# Fitting a minibinder to a Sel1 repeat protein

How does a binder cover a surface that is both greasy and charged? This largely helical site on a Sel1 repeat family protein from Sphingomonas kyeonggiensis mixes methionines and other hydrophobic residues with acids and arginines. Burying the first kind usually pays, while burying a charge without a partner is costly.

The binder is a 91-residue minibinder. Every structure and binding effect described here is computed, with none measured.

Target sequence: MRIHLLLAATAGLFLTGAPPAVLETRASTAPYCGAAIVEISICLDWWMKRAEHDSLVAKARGGDRDAAATLAEFHMMAGEDRISHGWAVLAAERGHCPSIGGLLSRAEDRRDHAARRKWNQRFRWNKCDRSGARLAK

Starting binder: MKSRRERAFDEAMDFFRELLDERGVDIDDEDLAEIIELALNGPLREFLRKAREALEGAPKEDRREVLRALQLFRWGGFSPLAFRPAFFLSR

The two are predicted to dock like this:
Amino acid sequence: MRIHLLLAATAGLFLTGAPPAVLETRASTAPYCGAAIVEISICLDWWMKRAEHDSLVAKARGGDRDAAATLAEFHMMAGEDRISHGWAVLAAERGHCPSIGGLLSRAEDRRDHAARRKWNQRFRWNKCDRSGARLAK
Amino acid sequence: MKSRRERAFDEAMDFFRELLDERGVDIDDEDLAEIIELALNGPLREFLRKAREALEGAPKEDRREVLRALQLFRWGGFSPLAFRPAFFLSR
Repeated sequence: MRIHLLLAATAGLFLTGAPPAVLETRASTAPYCGAAIVEISICLDWWMKRAEHDSLVAKARGGDRDAAATLAEFHMMAGEDRISHGWAVLAAERGHCPSIGGLLSRAEDRRDHAARRKWNQRFRWNKCDRSGARLAK
Repeated sequence: MKSRRERAFDEAMDFFRELLDERGVDIDDEDLAEIIELALNGPLREFLRKAREALEGAPKEDRREVLRALQLFRWGGFSPLAFRPAFFLSR
């Protein structure tokens, strides 16, 4: 009787799949390369754990400028242009000079005069280096 | 007539040749031209595979720097400001 109950409970777990906590743990430690890249061998140079990515998203939404810049780079490396642009704008609006420089360059390349004026003004307001990046080390 | 893409390709070739030489990364001009063409017109997966293959012999830090610059070129087009090493660096 007790053995049958134990087997039924174990079978129930197998029939319903892994517990939510186990699935969440595996998903949170799994390599994440962005939505477009499914082969880990392609993204060896930029992948991160999904939990790591989710933590950066929470930090960036909470105001962390450097988290937003890191996400912009991650999604750029993954070839996710629109997502990268969104994070870059967020970082730039918070005064991240490298992101302002990149958005200025992108606006110039696209001949987007309104975006060029905006990011040039932000570049001056934030006193960014003319190199469009942080001061030389 | 010189198109914006043709100018971007020529400027990218010059920039990436200099970057590769500075980092001691051994990619010949034929392979580099193919990578840049894939960045401009090719599928993402082919671009990434070709770039990874060409960079395989380099130290990880050099691979990441070159690949970052290539992706930045793909993302925002060519601009001397966009290819600075500190672009998008989190600090």

Each mutant is made from the best design so far, the incumbent, and compared with it. Replacements and numbered helices always belong to the binder, and target residues are identified as such.

## 1. What does R4K do in helix 1?

The ranking hardly moves, so the starting design stays. The binder's arginine lies against target R111, putting two positive charges close together. Lysine exchanges that contact for a hydrogen bond to the backbone of target D109, and the lost packing may offset the friendlier electrostatics.

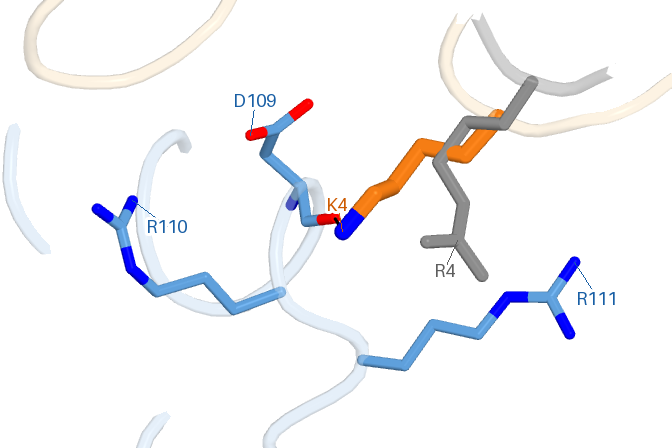
R4K beside target D109, R110 and R111, with the old side chain gray, the new one orange and target residues blue. Here and below, any dashes link polar atoms that lie close in one sampled model; the text goes by what most predictions agree on, which may be fewer bonds.

## 2. How does the loop replacement R84S fare?

This mutant ranks higher and becomes the incumbent. Arginine only grazes target S131, and serine is just as lightly engaged with target G132. Elsewhere, binder R52 loses a hydrogen bond to the backbone of target S41. These contacts do not explain the gain.

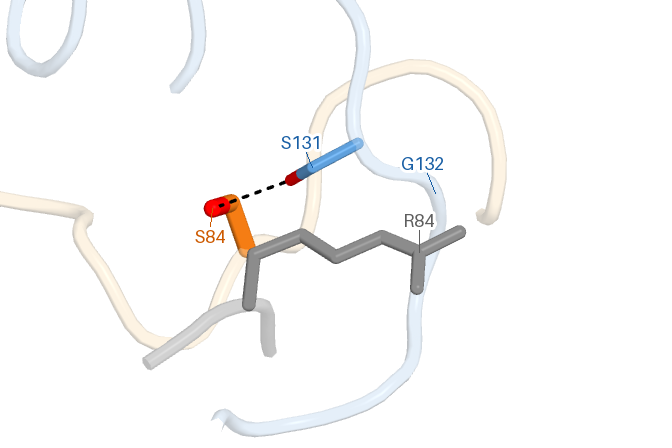
R84S near target S131 and G132.

## 3. What happens with Q71N and G76A in helix 4?

Computed binding goes up, and both replacements are carried forward. The shorter asparagine still rests against target M76 and M77, though it gives up glutamine's hydrogen bonds to their backbone. Alanine keeps a backbone hydrogen bond to target S105 and trades another, to target R106, for packing against that residue.

Binder W75 also gains contact with target S84. Alanine generally steadies a helix better than glycine, which may help, but neither replacement can be credited alone.

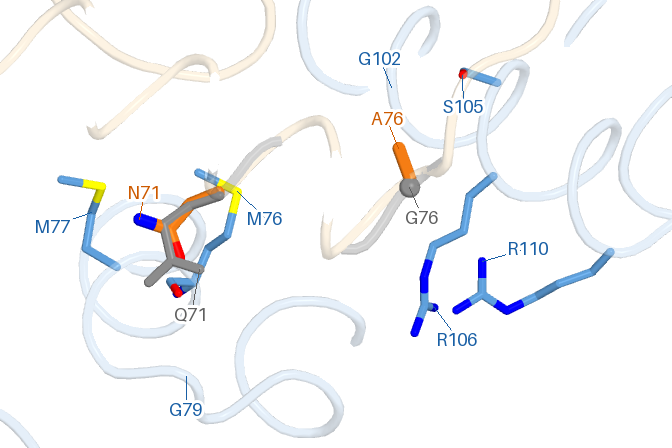
Q71N and G76A with target M76, M77, S105 and R106.

## 4. What comes of pairing A76N with S84Y?

The pair is strongly disfavored by the calculation and is dropped. In helix 4, asparagine loses alanine's backbone hydrogen bond to target S105 and its packing against target R106. The loop tyrosine merely brushes target R134, much as serine does.

Next to the asparagine, binder W75 loses its hydrogen bond to the backbone of target D81 and its packing with target S84 and A88. A larger neighbor may be unseating the tryptophan, although the tyrosine could contribute too.

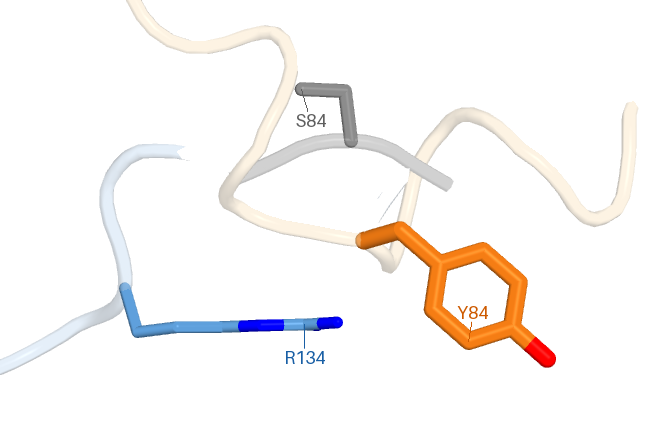
S84Y near target R134, with the old binder laid onto the new pose.

## 5. Do R64H and A82L change the ranking?

Not appreciably, and the incumbent holds. In helix 4, histidine gives up arginine's salt bridge with target E73 and its hydrogen bond to the backbone of target D45. In helix 5, leucine reaches farther than alanine and settles against target L104 and S105. The pose shifts and contacts with target L135 and P98 disappear, so gains and losses may cancel.

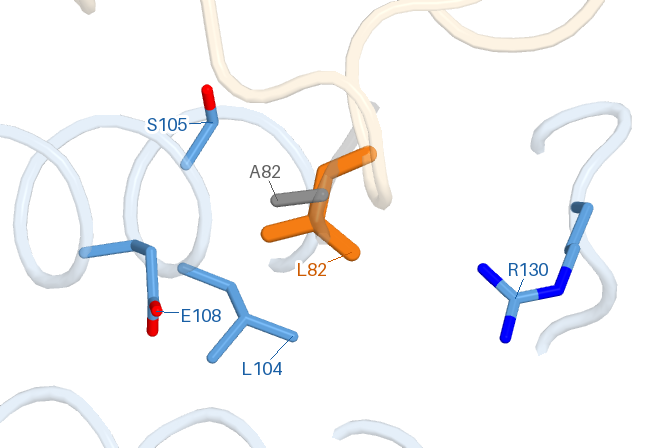
A82L among target L104, S105, E108 and R130.

## 6. Where do L44M and R64E leave the design?

It ranks far lower, and neither replacement is kept. In the incumbent, L44 in helix 3 sits against target G79, while binder R64 engages target D45 and E73. The mutant cannot be placed reliably, so its contacts are unknown. A glutamate facing two acids would plausibly be repelled, but the methionine's effect is not separated out.

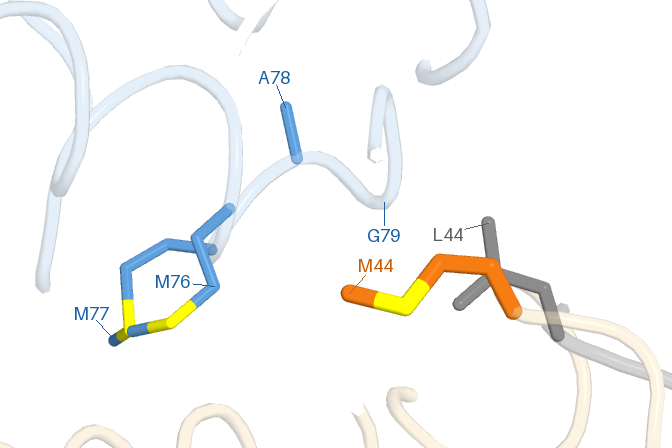
L44M near target M76, M77, A78 and G79, with the mutant laid onto the earlier pose.

## 7. What is the effect of L72A with G77N?

Computed binding drops sharply, and the pair is discarded. Binder L72 in helix 4 covers target M76, while the loop glycine only skims target S105 and D109. No dependable pose emerges for the mutant. Alanine may be too short to cover the methionine, or the loop may need glycine's flexibility.

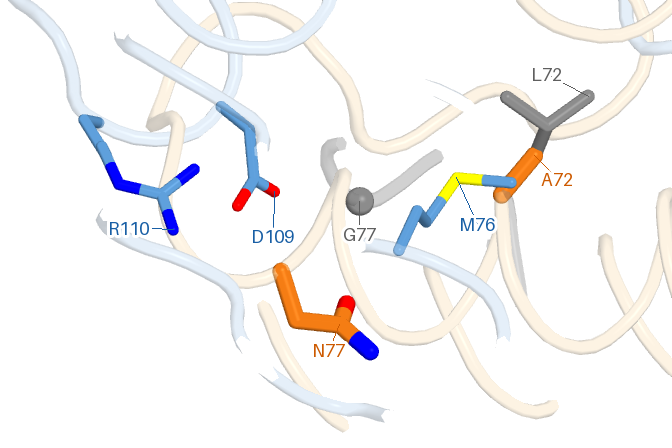
L72A and G77N near target M76, D109 and R110, with the mutant overlaid on the earlier pose.

## 8. How does helix 3 respond to L48Q?

The mutant is predicted to bind better and takes over as incumbent. Leucine touches target I37, I42 and W46, whereas glutamine retains only target I42, so packing does not explain the result. A later model shows this glutamine hydrogen bonding to the backbone of target M77, which suggests a use for its polar tip.

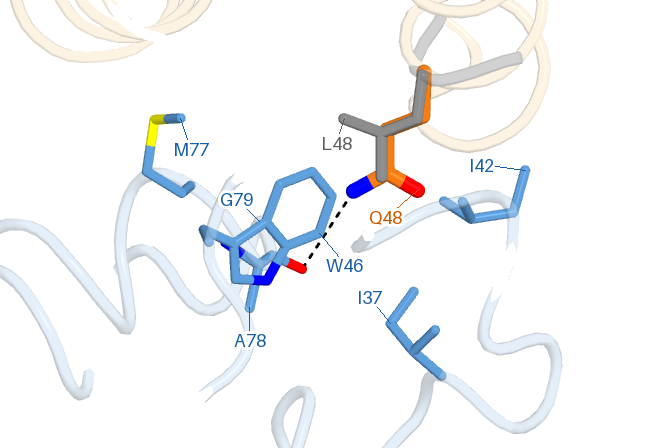
L48Q with target I37, I42, W46 and M77.

## 9. What do L81I and A82Y bring to helix 5?

They leave computed binding about level and are not adopted. Neither original residue has a steady partner in the incumbent. Isoleucine now makes a backbone hydrogen bond to target R130, and tyrosine lies against target L104 and S105. As with the earlier leucine at binder position 82, reaching this patch brings no net advantage in the combination tried.

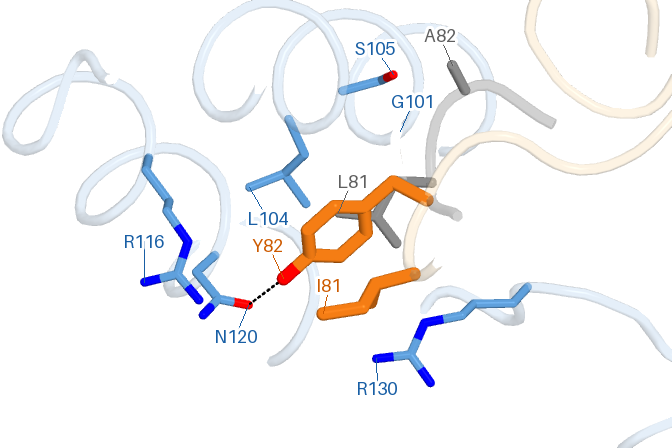
L81I and A82Y near target L104, S105 and R130, with the old binder laid onto the new pose.

## 10. What does R64L do on its own?

The calculation has no clear preference, so arginine stays. Its hydrogen bond to the backbone of target D45 gives way to leucine packing against the same residue. This helix 4 position evidently does not require a positive charge. Histidine and leucine are both tolerated, consistent with the idea that glutamate's negative charge is a liability here.

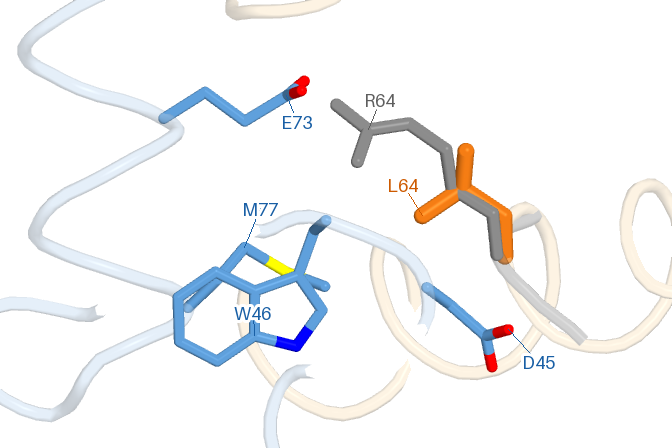
R64L with target D45, W46, E73 and M77.

## 11. How does L72P play out in helix 4?

This mutant is predicted to bind far worse and is set aside. No trustworthy pose is found for it. Proline removes the leucine that covers target M76, and it also lacks the backbone NH that a helix uses for hydrogen bonding. Both mutants without binder L72 fall steeply, suggesting that its packing matters, though helix distortion could be enough here.

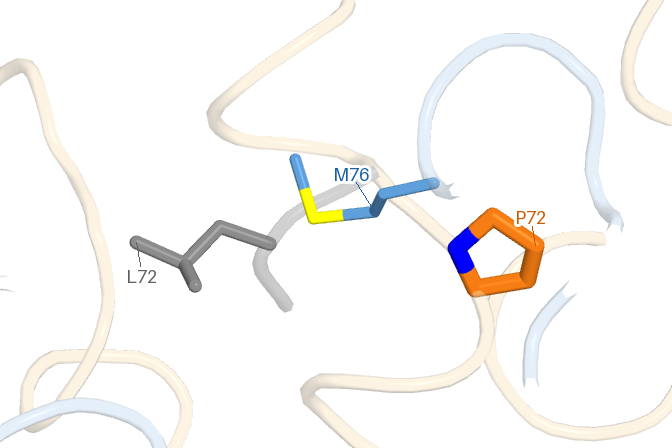
L72P beside target M76, with the mutant placed on the earlier pose.

## 12. What follows from R68K together with N71L?

The design ranks much lower, leaving the incumbent in place. Both new helix 4 side chains still pack, lysine against target E73 and M77 and leucine against target M76 and M77. However, arginine's salt bridge to target E73 is gone.

Binder R74 also loses its salt bridge with target D81 and its hydrogen bond to the backbone of target M76. These polar losses are a likely cause, though they cannot be assigned to one replacement.

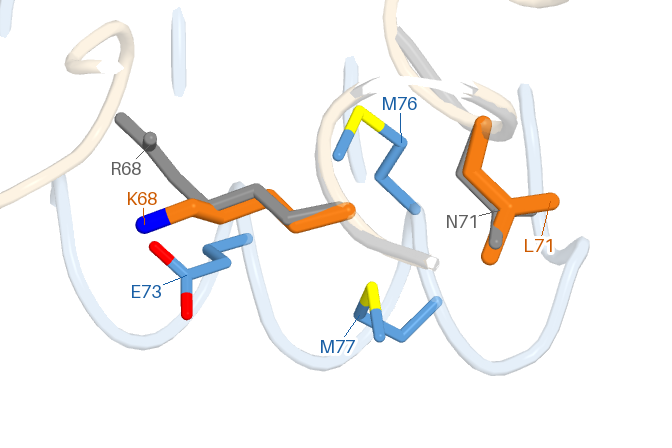
R68K and N71L with target E73, M76 and M77.

## 13. What if F78P and P80S move a proline within helix 5?

The calculation favors the move, and both replacements join the incumbent. Neither old residue has a lasting target contact. The new proline only grazes target D109, but the serine forms a backbone hydrogen bond to target S105.

Between them, binder S79 gains hydrogen bonds to target D109 and packing against target E108, while binder A76 loses its packing with target R106. Relocating the proline may reshape this stretch so that its polar groups meet the target helix.

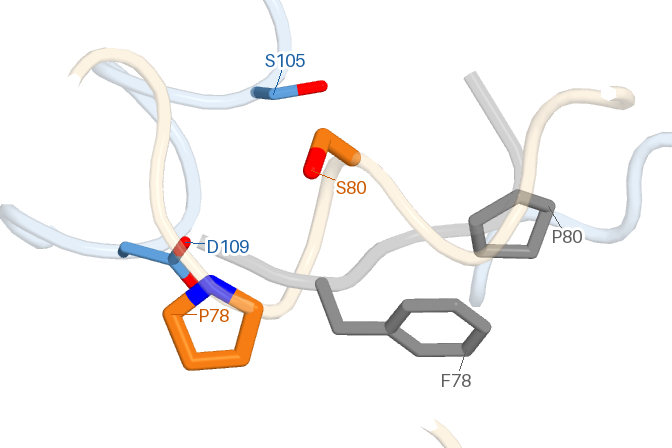
F78P and P80S near target S105 and D109, with the old binder laid onto the new pose.

## 14. Does R45Q in helix 3 make a difference?

Predicted binding is essentially unchanged, and the replacement is not retained. Arginine donates a hydrogen bond to the backbone of target A36, while glutamine finds no steady partner. That bond may be worth little, or new packing elsewhere, against target I42 and P98, may compensate.

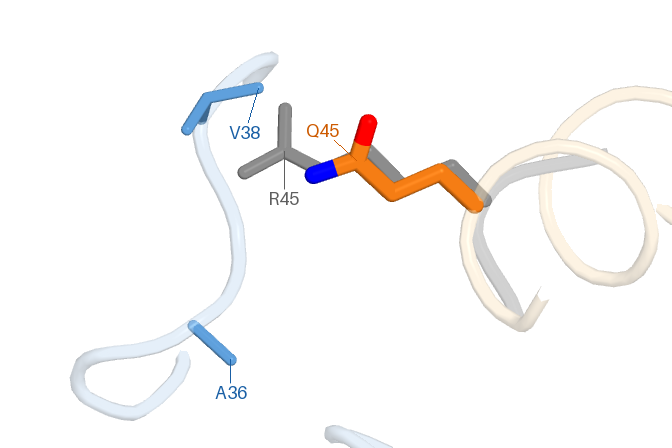
R45Q near target A36 and V38.

## 15. How do N71I and R74T fare in helix 4?

Computed binding goes down steeply, so both are rejected. Isoleucine preserves asparagine's contacts with target M76 and M77. The short threonine, however, replaces neither arginine's salt bridge to target D81 nor its hydrogen bond to the backbone of target M76. Binder W75 also rearranges its hydrogen bonding to target D81 and stops packing against it.

Like mutant 12, this one combines a hydrophobic residue at binder position 71 with the loss of binder R74's contacts. Either feature could be responsible.

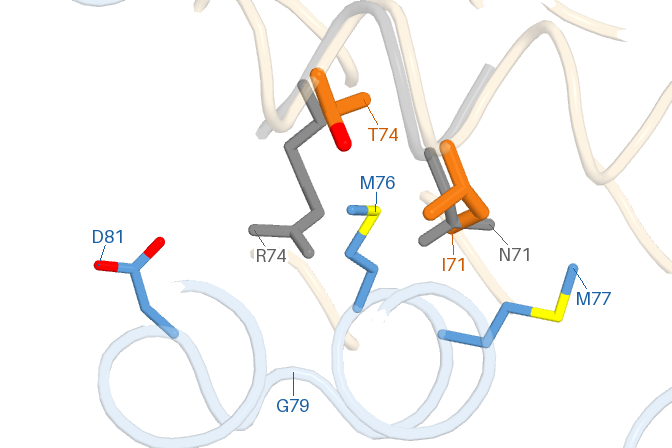
N71I and R74T with target M76, M77, G79 and D81.

## 16. What happens when K60A trims a side chain in helix 4?

The mutant ranks alongside the incumbent, which stays. Lysine makes only glancing contact with target L44 and D45, and alanine makes none that persists. The side chain seems too peripheral to matter much.

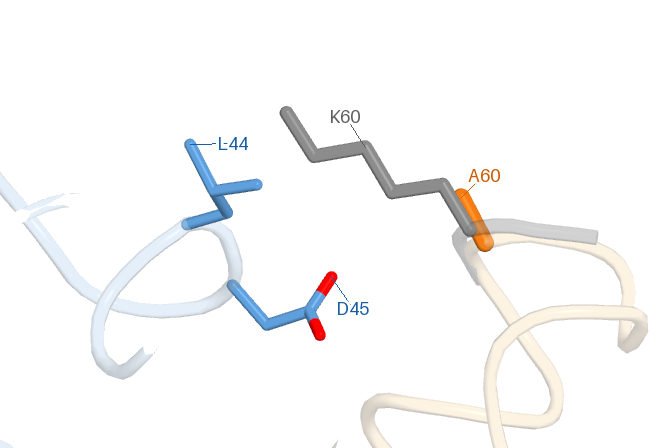
K60A near target L44 and D45.

## 17. What does R63Y change in helix 4?

The result is roughly a tie, and arginine is retained. Both side chains lie against target D45, with tyrosine offering a hydrogen bond in place of the salt bridge. A neutral donor appears to serve this acid about as well as a charged one.

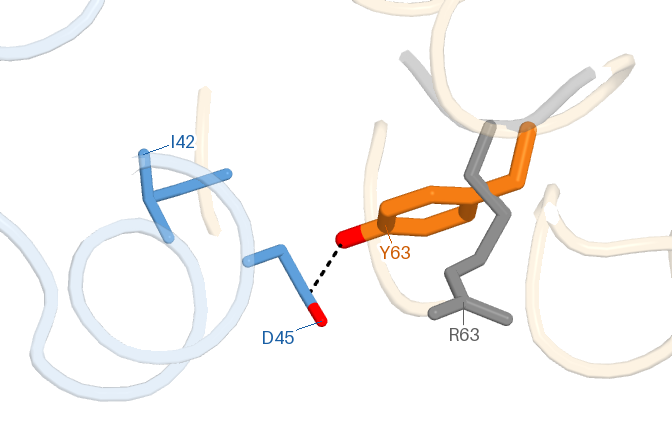
R63Y with target I42 and D45.

## What does this target want from a binder?

The best design overall is mutant 13, which carries L48Q, Q71N, G76A, F78P, P80S and R84S. It ranks far higher than the start, and its interface is predicted with confidence.

Final binder: MKSRRERAFDEAMDFFRELLDERGVDIDDEDLAEIIELALNGPLREFQRKAREALEGAPKEDRREVLRALNLFRWAGPSSLAFSPAFFLSR

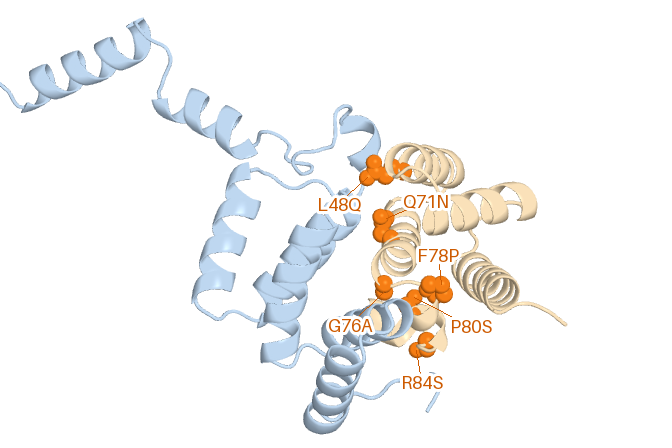
The whole final complex, with the target pale blue, the binder pale orange and side chains that differ from the start as orange spheres.

The predictions favor an interface built on helix 4. Binder L72 supplies hydrophobic cover for target M76, and the large ring of binder W75 nestles among target M76, D81, H85, A88, G102 and R106. Farther along, binder F83, F87 and F88 cover the patch around target G101. These aromatics are never replaced, so their importance is inferred from contacts alone.

Around that core, the calculation favors arginines at binder positions 68 and 74, facing target E73 and D81, with a compact amide at binder position 71 and a small alanine at 76. It also prefers glutamine at binder position 48, serine at 84, and a proline followed by two serines at 78 to 80, where the serines hydrogen bond to target D109 and S105.

Binder positions 4, 45, 60, 63, 81 and 82 tolerate the replacements tried, and 64 accepts neutral ones. The predictions argue against proline at binder position 72. With less certainty, because the evidence comes from pairs, they also disfavor an acid at 64, a shortened side chain at 72, extra bulk at 76, and hydrophobic residues at 71 accompanied by the loss of neighboring salt bridges.